Scientist: What surface does this minibinder cover on its target, the transcription antitermination protein NusB from Paracoccaceae?

The target sequence is MSNKKATKAHSKKSASRFYAVQALFQMEASQSSVSVIANEFETHRIGAQIGLHTYNLADLKMFRNILNTAVKEQSRIDKLTDNALKDNWPLKRIDPTLRALFRAAISEIIIDKTPNKAVINEFIEIAKAFFPEGKEVKLVNGVLDNVLSKLQKNSASKY

The starting binder is SMSEEERYKKFKEKKKALAEKILDVMYDAWNDGKITDEDKKELRKIKKELEDLYKEYPDEIVEDLIALVDLMM

The two are predicted to dock like this:
């Protein structure tokens, strides 16, 4: 059996990223607070076994950090995202899954505990699972590269 | 008959339930690495329910969910 085992087990960190995308998506769709949604995920979805479905375990601290930072920094994150979209896709409306994905990914970049290229690659893999034709994957890569460049320029300019 | 407050509460419950069905498809796709034909069957059912909900209660979030479901298929 290869190391890509039939278990299909995702790491706890990869699962935390995926659940953060789902939680931000549901937060917007249900118009619920971050605390309500985080509690629902931690209590009823993350690591749950419901009938034949088994939900992956996650790094709960990482999950909470991504969500809380995404909400705390939402205006900044959405501005960075909108500017990156205008640079490449003028007047583009983005669907709620991509919006949640950008919020989660940029939140983790702001947290700055994982190398940024690894963060971007993880969220590209999530996009690949949802969008089979690949246009959205290229959009994700372009937006996150742009946002990272902008964040790094601000950090460098402090010198 | 039904108050506007009761009608809006039922609408919000249906919207939340349909969003949760989309989350379940997302989880299956993430585990499979792709949207499967079985996922597409479920997405078609969710789309019909969203369209019926939109006719009952036009809503921007419901419209966005319909567009998302189309994009995933």
């Amino acid at each position: 059996m290869s190391n890509k085992k039939a278990t299909k087990a995702h790491s706890k960190k990869s699962a935390s990223r995926f659940y953060a995308v789902q939680a931000l998506f549901q937060m917007e769709a249900s118009q619920s607070s971050v605390s309500v949604i985080a509690n629902e995920f931690e209590t009823h979805r993350i690591g749950a076994q419901i009938g034949l479905h088994t939900y992956n375990l996650a790094d709960l601290k990482m999950f909470r950090n991504i969500l809380n930072t995404a909400v705390k920094e939402q205006s900044r994150i959405d501005k960075l995202t909108d500017n990156a979209l205008k640079d490449n896709w003028p007047l583009k409306r983005i669907d709620p899954t991509l919006r949640a994905l950008f919020r989660a990914a940029i939140s983790e970049i702001i947290i700055d505990k994982t190398p940024n290229k690894a963060v971007i690659n993880e969220f590209i893999e999530i996009a690949k699972a949802f969008f089979p034709e690949g246009k959205e994957v290229k959009l994700v890569n372009g937006v996150l590269d742009n946002v990272l460049s902008k964040l790094q320029k601000n950090s460098a300019s402090k010198y | 008959s039904m108050s506007e407050e009761e009608r809006y509460k039922k609408f919000k419950e249906k919207k939340k339930a349909l969003a949760e069905k989309i989350l379940d498809v997302m989880y299956d796709a993430w585990n499979d690495g792709k949207i499967t034909d079985e996922d597409k069957k479920e997405l078609r059912k969710i789309k019909k329910e969203l369209e019926d909900l939109y006719k009952e209660y036009p809503d921007e979030i419901v419209e966005d969910l319909i567009a998302l479901v189309d994009l995933m298929m």

Colleague: It covers a largely helical face with a hydrophobic center, formed by target F18, F25, P96, F130 and F131 and bordered by polar residues such as R45, N56 and D95. The binder lays its first and third helices across it. All the structures and changes in binding here are computed, not measured.

Scientist: The starting design is our incumbent, the one to beat. What does the replacement K10R do in its first helix?

Colleague: Binder K10 has no lasting contact with the target, and predicted binding is essentially unchanged. Arginine also stays clear of the interface, so lysine is kept.

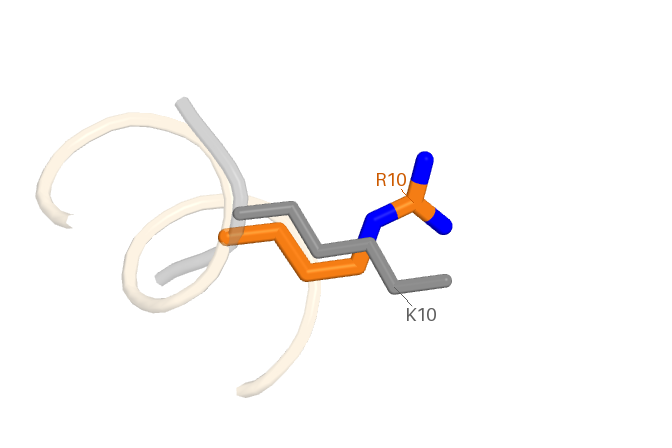
The K10R site, with the old side chain gray and the new one orange; target residues, otherwise blue, are too distant to be drawn. The close-ups each come from a single predicted structure, whose polar contacts are dashed; the discussion ignores those that don't recur across predictions.

Scientist: What about D24S, on the same helix?

Colleague: Binder D24 forms a salt bridge with target R45 and a hydrogen bond with Y55. The replacement is predicted to impair binding. Serine only grazes those partners, probably because it is short and lacks a negative charge.

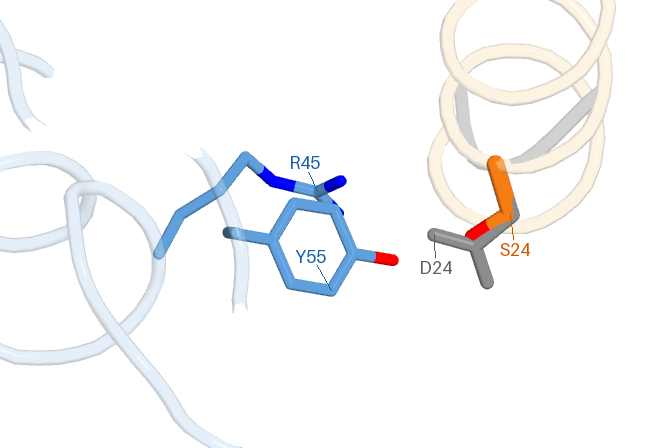
D24S beside target R45 and Y55.

Scientist: And a candidate combining M26V, K34L and I61L?

Colleague: M26, in the first helix, rests against target F25, T97 and F130. Loop residue K34 brushes target A129, and I61, in the third helix, meets target A29 and Q31. The result is a large predicted loss. Valine touches target F18, A129 and F130, L34 has no stable partner, and L61 trades target Q31 for P96. Binder I22 and L68 also leave target F25, suggesting a loosened core.

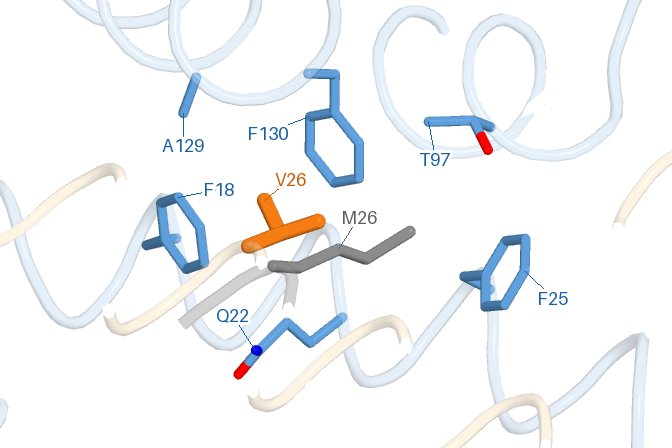
M26V among target F18, F25, T97, A129 and F130.

Scientist: How does Y27R fare?

Colleague: From the first helix, Y27 lies against target F18, Y19 and Y55 and hydrogen-bonds to T54 and N56. Predicted binding is weaker. Arginine still reaches target F18, but gives up those bonds and brings positive charge near R45. Either effect could contribute.

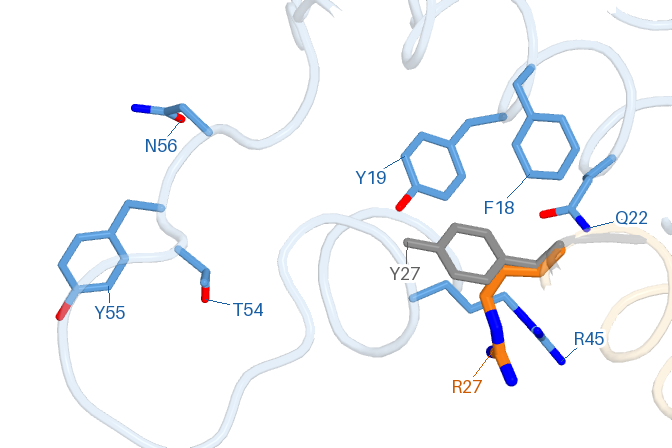
Y27R with target F18, Y19, R45, T54, Y55 and N56.

Scientist: What does M26V do alone?

Colleague: It removes the methionine spanning target F25, T97 and F130, and predicted binding is much weaker. Valine again sits by target F18, A129 and F130, while binder I22 loses target F25. This replacement suffices for a large loss, probably because a short, branched side chain cannot match methionine's reach.

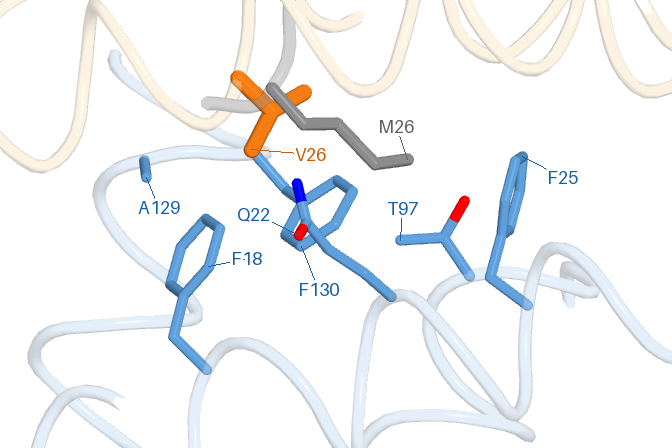
M26V with target F18, Q22, F25, T97, A129 and F130.

Scientist: What happens with N31Q?

Colleague: N31, further along the first helix, only skims target K8, H10 and N56. This brings a predicted gain, and the candidate becomes the incumbent. Glutamine hydrogen-bonds to target H10 and N56. Its extra methylene apparently carries the same amide group into range.

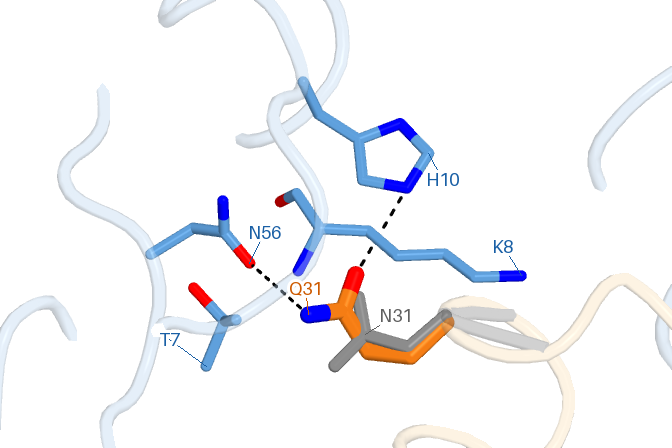
N31Q near target T7, K8, H10 and N56.

Scientist: With N31Q carried forward, what about D24I?

Colleague: That replaces the aspartate paired with target R45, and it is predicted to impair binding severely. Isoleucine leans on target H53 instead. Binder L23 loses target F41 and R45, and binder Q31 loses its bond to target H10, so the disturbance seems to spread beyond the salt bridge.

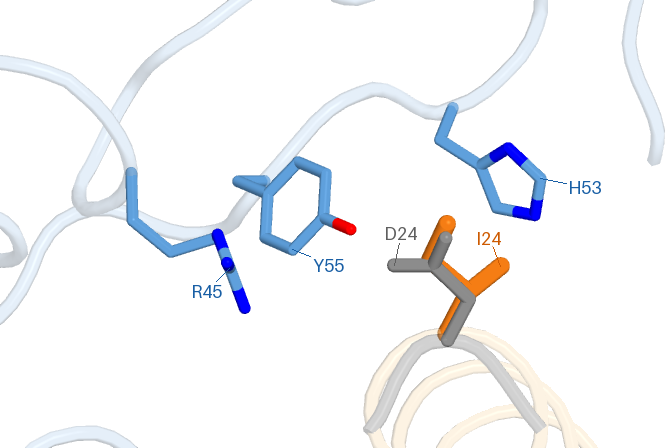
D24I beside target R45, H53 and Y55.

Scientist: And D24M?

Colleague: The starting point is the same aspartate, bonded to target R45 and Y55. Predicted binding is far weaker. Methionine makes only glancing contact with target H53 and Y55, and binder L23 again loses target F41 and R45. Flexibility apparently cannot substitute for charge.

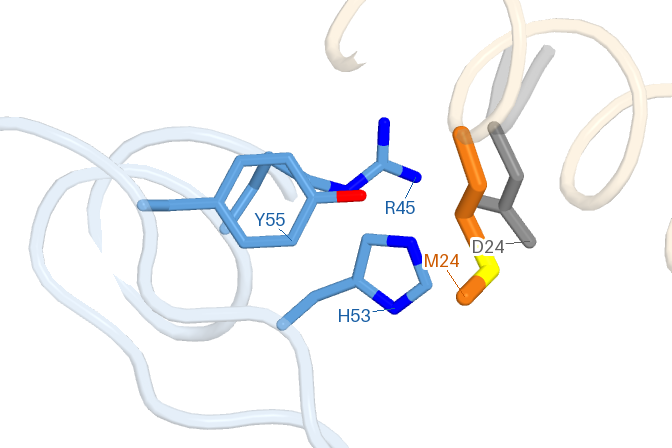
D24M beside target R45, H53 and Y55.

Scientist: How do I22K, D24F and E60L do together?

Colleague: I22, in the first helix, touches target F25, D24 holds target R45 and Y55, and E60, in the third helix, has no regular partner. There is a large predicted loss, and the binder shifts position. K22 gains a salt bridge to target D95 and a hydrogen bond to T97, but F24 merely grazes target Y55 and L60 stays free. Losing aspartate is a plausible cause, though this candidate doesn't isolate it.

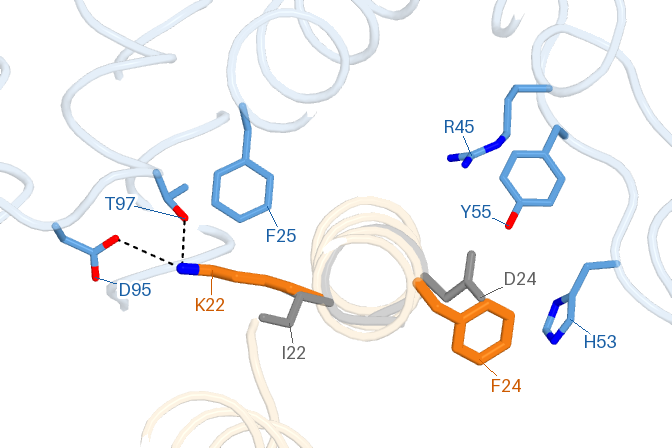
I22K and D24F with target F25, R45, Y55, D95 and T97.

Scientist: What about L23A?

Colleague: L23, in the first helix, nestles among target Q22, F25, Q26, F41 and R45. Alanine is predicted to impair binding. It keeps the backbone hydrogen bond to target Q22 and contact with F25 and Q26, but misses F41 and R45, probably leaving the pocket underfilled.

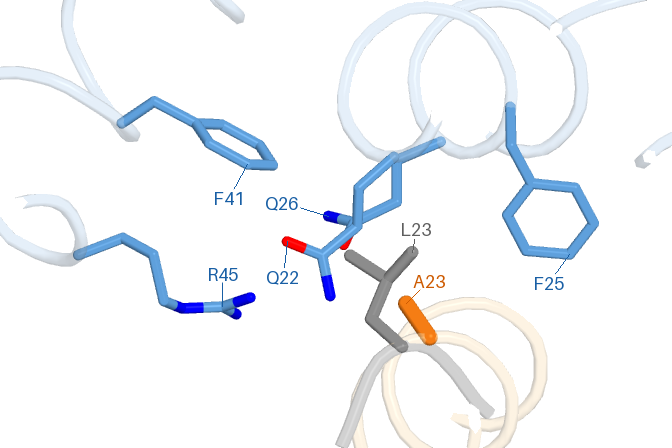
L23A among target Q22, F25, Q26, F41 and R45.

Scientist: Suppose the replacements are K34R, D64A and M72L?

Colleague: K34 brushes target A129. On the third helix, D64 touches target P96 and forms a salt bridge with R93, while M72 skims target F130. Predicted binding is much weaker. A64 retains only target P96, L72 settles against target F130, and R34 finds no lasting partner. The missing salt bridge may matter, but the effects can't be separated.

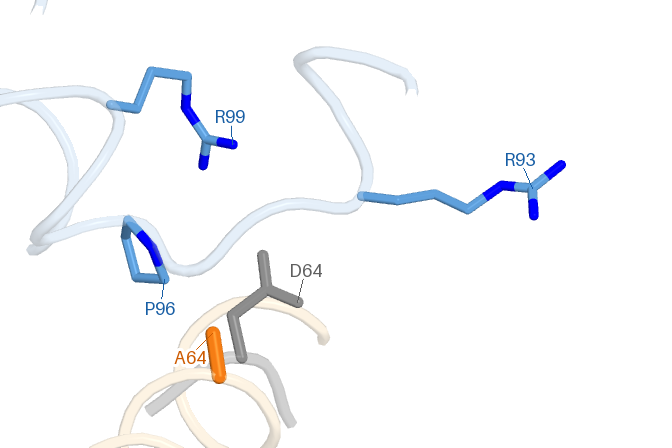
D64A near target R93, P96 and R99.

Scientist: And Q31V with K34E and I61L?

Colleague: Binder Q31 bonds to target H10 and N56, K34 grazes target A129, and I61 meets the target's A29 and Q31. The predicted loss is large. Valine touches target T7, E34 is unengaged, and L61 lies against target E28, A29 and P96. The hydrogen bonds from binder position 31 disappear, as does the bond from binder K15 to target Q31, which may explain part of it.

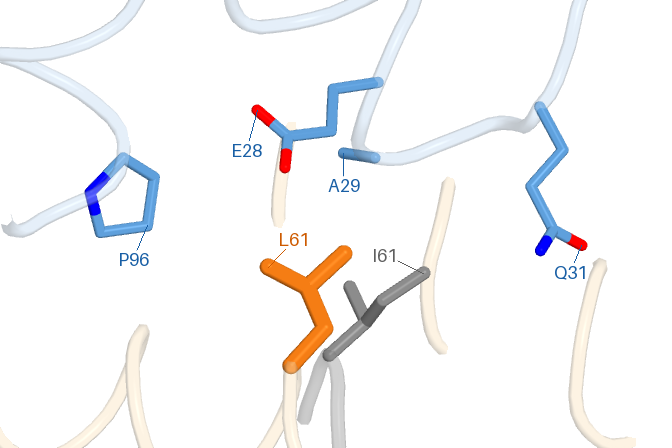
I61L with target E28, A29, Q31 and P96.

Scientist: What does A67R do on the third helix?

Colleague: A67 makes no consistent contact with the target, and predicted binding stays about level. Arginine finds no steady partner either, so the incumbent stands.

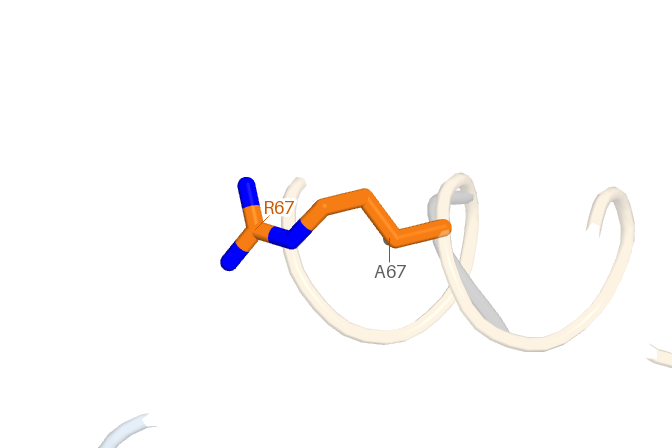
The A67R site, with no target residue near enough to draw.

Scientist: How about M26I, Y27I and L68S?

Colleague: M26 spans target F25, T97 and F130, and Y27 engages target F18 and the T54 to N56 loop. L68, on the third helix, covers target F25 and P96. The combination is predicted to impair binding greatly. S68 hydrogen-bonds to target D95, but I26 misses target F25 and T97, and I27 keeps nonpolar contacts without tyrosine's hydrogen bonds. Those first-helix losses resemble earlier ones and may be responsible.

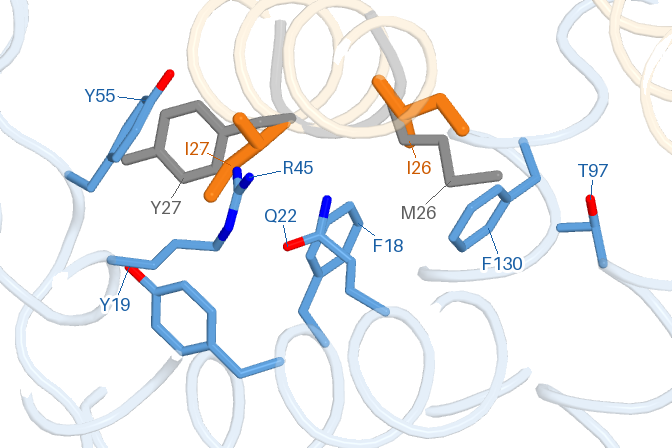
Y27I and M26I with target F18, Y19, Q22, Y55, T97 and F130.

Scientist: What comes of M26Y, Y27M and L65W?

Colleague: M26 and Y27 have the partners just described, and L65, on the third helix, rests on target F25. Predicted binding is far weaker. The binder can't be placed reliably, so there are no new contacts to interpret. Crowding by the larger rings is only a guess.

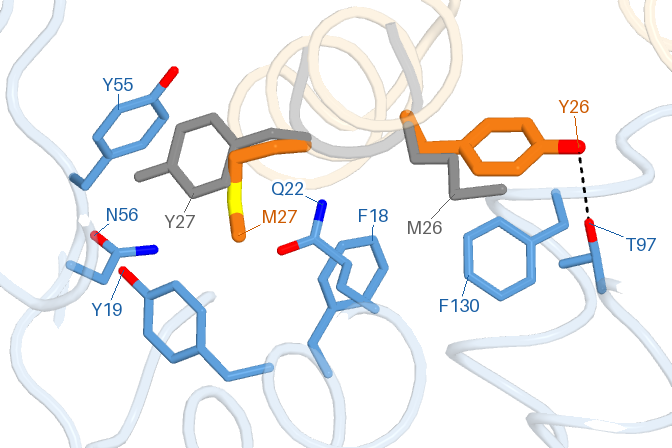
Y27M and M26Y with target F18, Y19, Y55, N56, T97 and F130.

Scientist: And Y27L, Q31M and L68H?

Colleague: Binder Y27 bonds to target T54 and N56, binder Q31 to target H10 and N56, and L68 covers target F25 and P96. There is no clear predicted change, so the incumbent stays. L27 still touches target F18 and Y55, but it and M31 give up those hydrogen bonds. H68 keeps leucine's contacts and adds bonds to target D95 and T97, perhaps compensating.

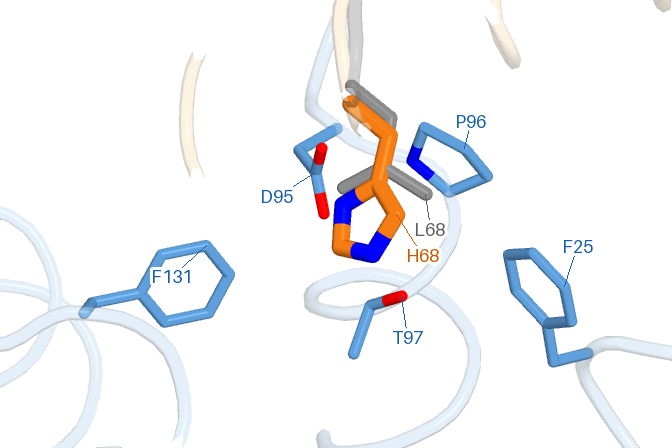
L68H among target F25, D95, P96, T97 and F131.

Scientist: What about K15R, A67R and L68S?

Colleague: K15, on the first helix, hydrogen-bonds to target Q31, A67 is free, and L68 lies over target F25 and P96. This gives a large predicted gain and a new incumbent. R15 keeps its bond and adds another to the backbone of target A29. S68 stays against target F25 and P96 while hydrogen-bonding to D95 and T97, and R67 only skims target R93, I94 and D95. Elsewhere, binder I35 gains a backbone hydrogen bond with target A129.

The added polar contacts probably help, but no replacement can take sole credit. A67R was neutral alone, and L68S also appeared in a losing candidate.

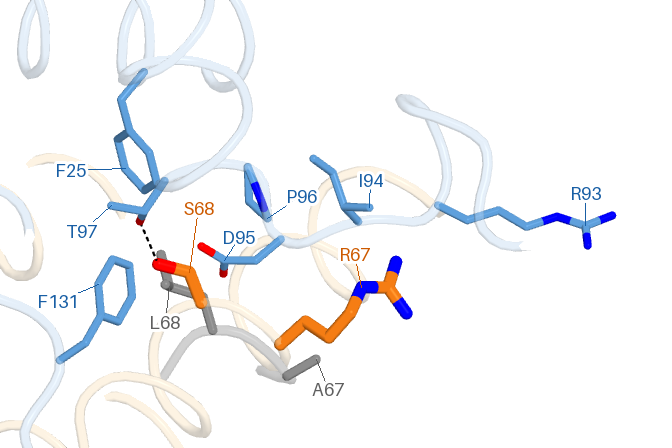
L68S and A67R with target F25, R93, I94, D95, P96 and T97.

Scientist: On that incumbent, what does L23Q do?

Colleague: L23 still fills the pocket lined by target Q22, F25, Q26, F41 and R45. The outcome is a predicted loss. Glutamine hydrogen-bonds to target Q26 but, like alanine, misses F41 and R45, while binder M26 loses target F18, F25 and T97. The new bond apparently doesn't repay the lost packing.

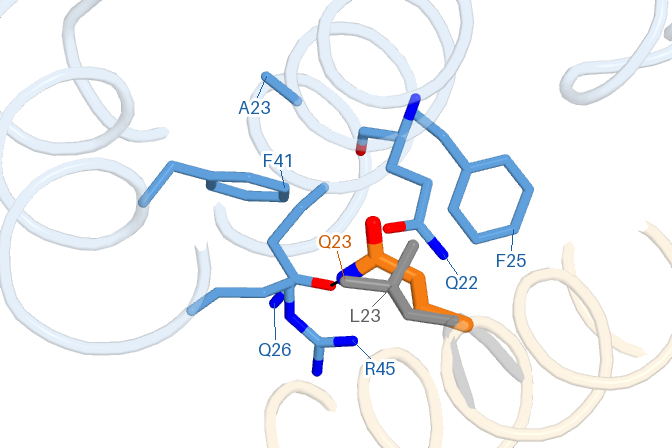
L23Q among target Q22, F25, Q26, F41 and R45.

Scientist: Which design is best overall?

Colleague: The one carrying K15R, N31Q, A67R and L68S. Its predicted binding is much stronger than the starting design's, and its interface is modelled with confidence.

Its sequence is SMSEEERYKKFKEKRKALAEKILDVMYDAWQDGKITDEDKKELRKIKKELEDLYKEYPDEIVEDLIRSVDLMM

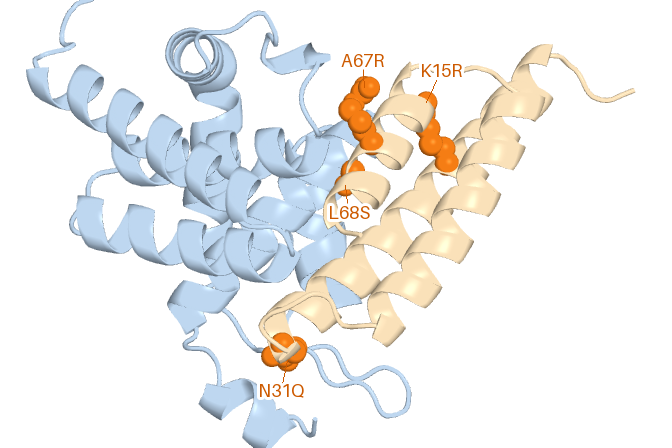
The whole final complex, with the target pale blue, the binder pale orange and the side chains that differ from the start as orange spheres.

Scientist: So what does this target want from a binder?

Colleague: The predictions favor a first helix with well-fitted hydrophobic side chains: leucine at 23, reaching target F41, and methionine at 26, spanning target F25 and F130. Beside them, they favor aspartate at 24 facing target R45, and glutamine at 31 reaching target N56. Tyrosine at 27 supplies both packing and hydrogen bonds, although leucine is tolerated in one combination.

On the third helix, position 68 can be polar, apparently best when it bonds to target D95 and T97 while staying against F25 and P96. Serine there is favored together with arginines at binder 15 and 67.

The predictions argue against shrinking binder L23 or making it polar, putting valine at 26, removing the charge at 24, or placing arginine at 27 near target R45. They favor added hydrogen bonds around the edge when the hydrophobic center stays filled.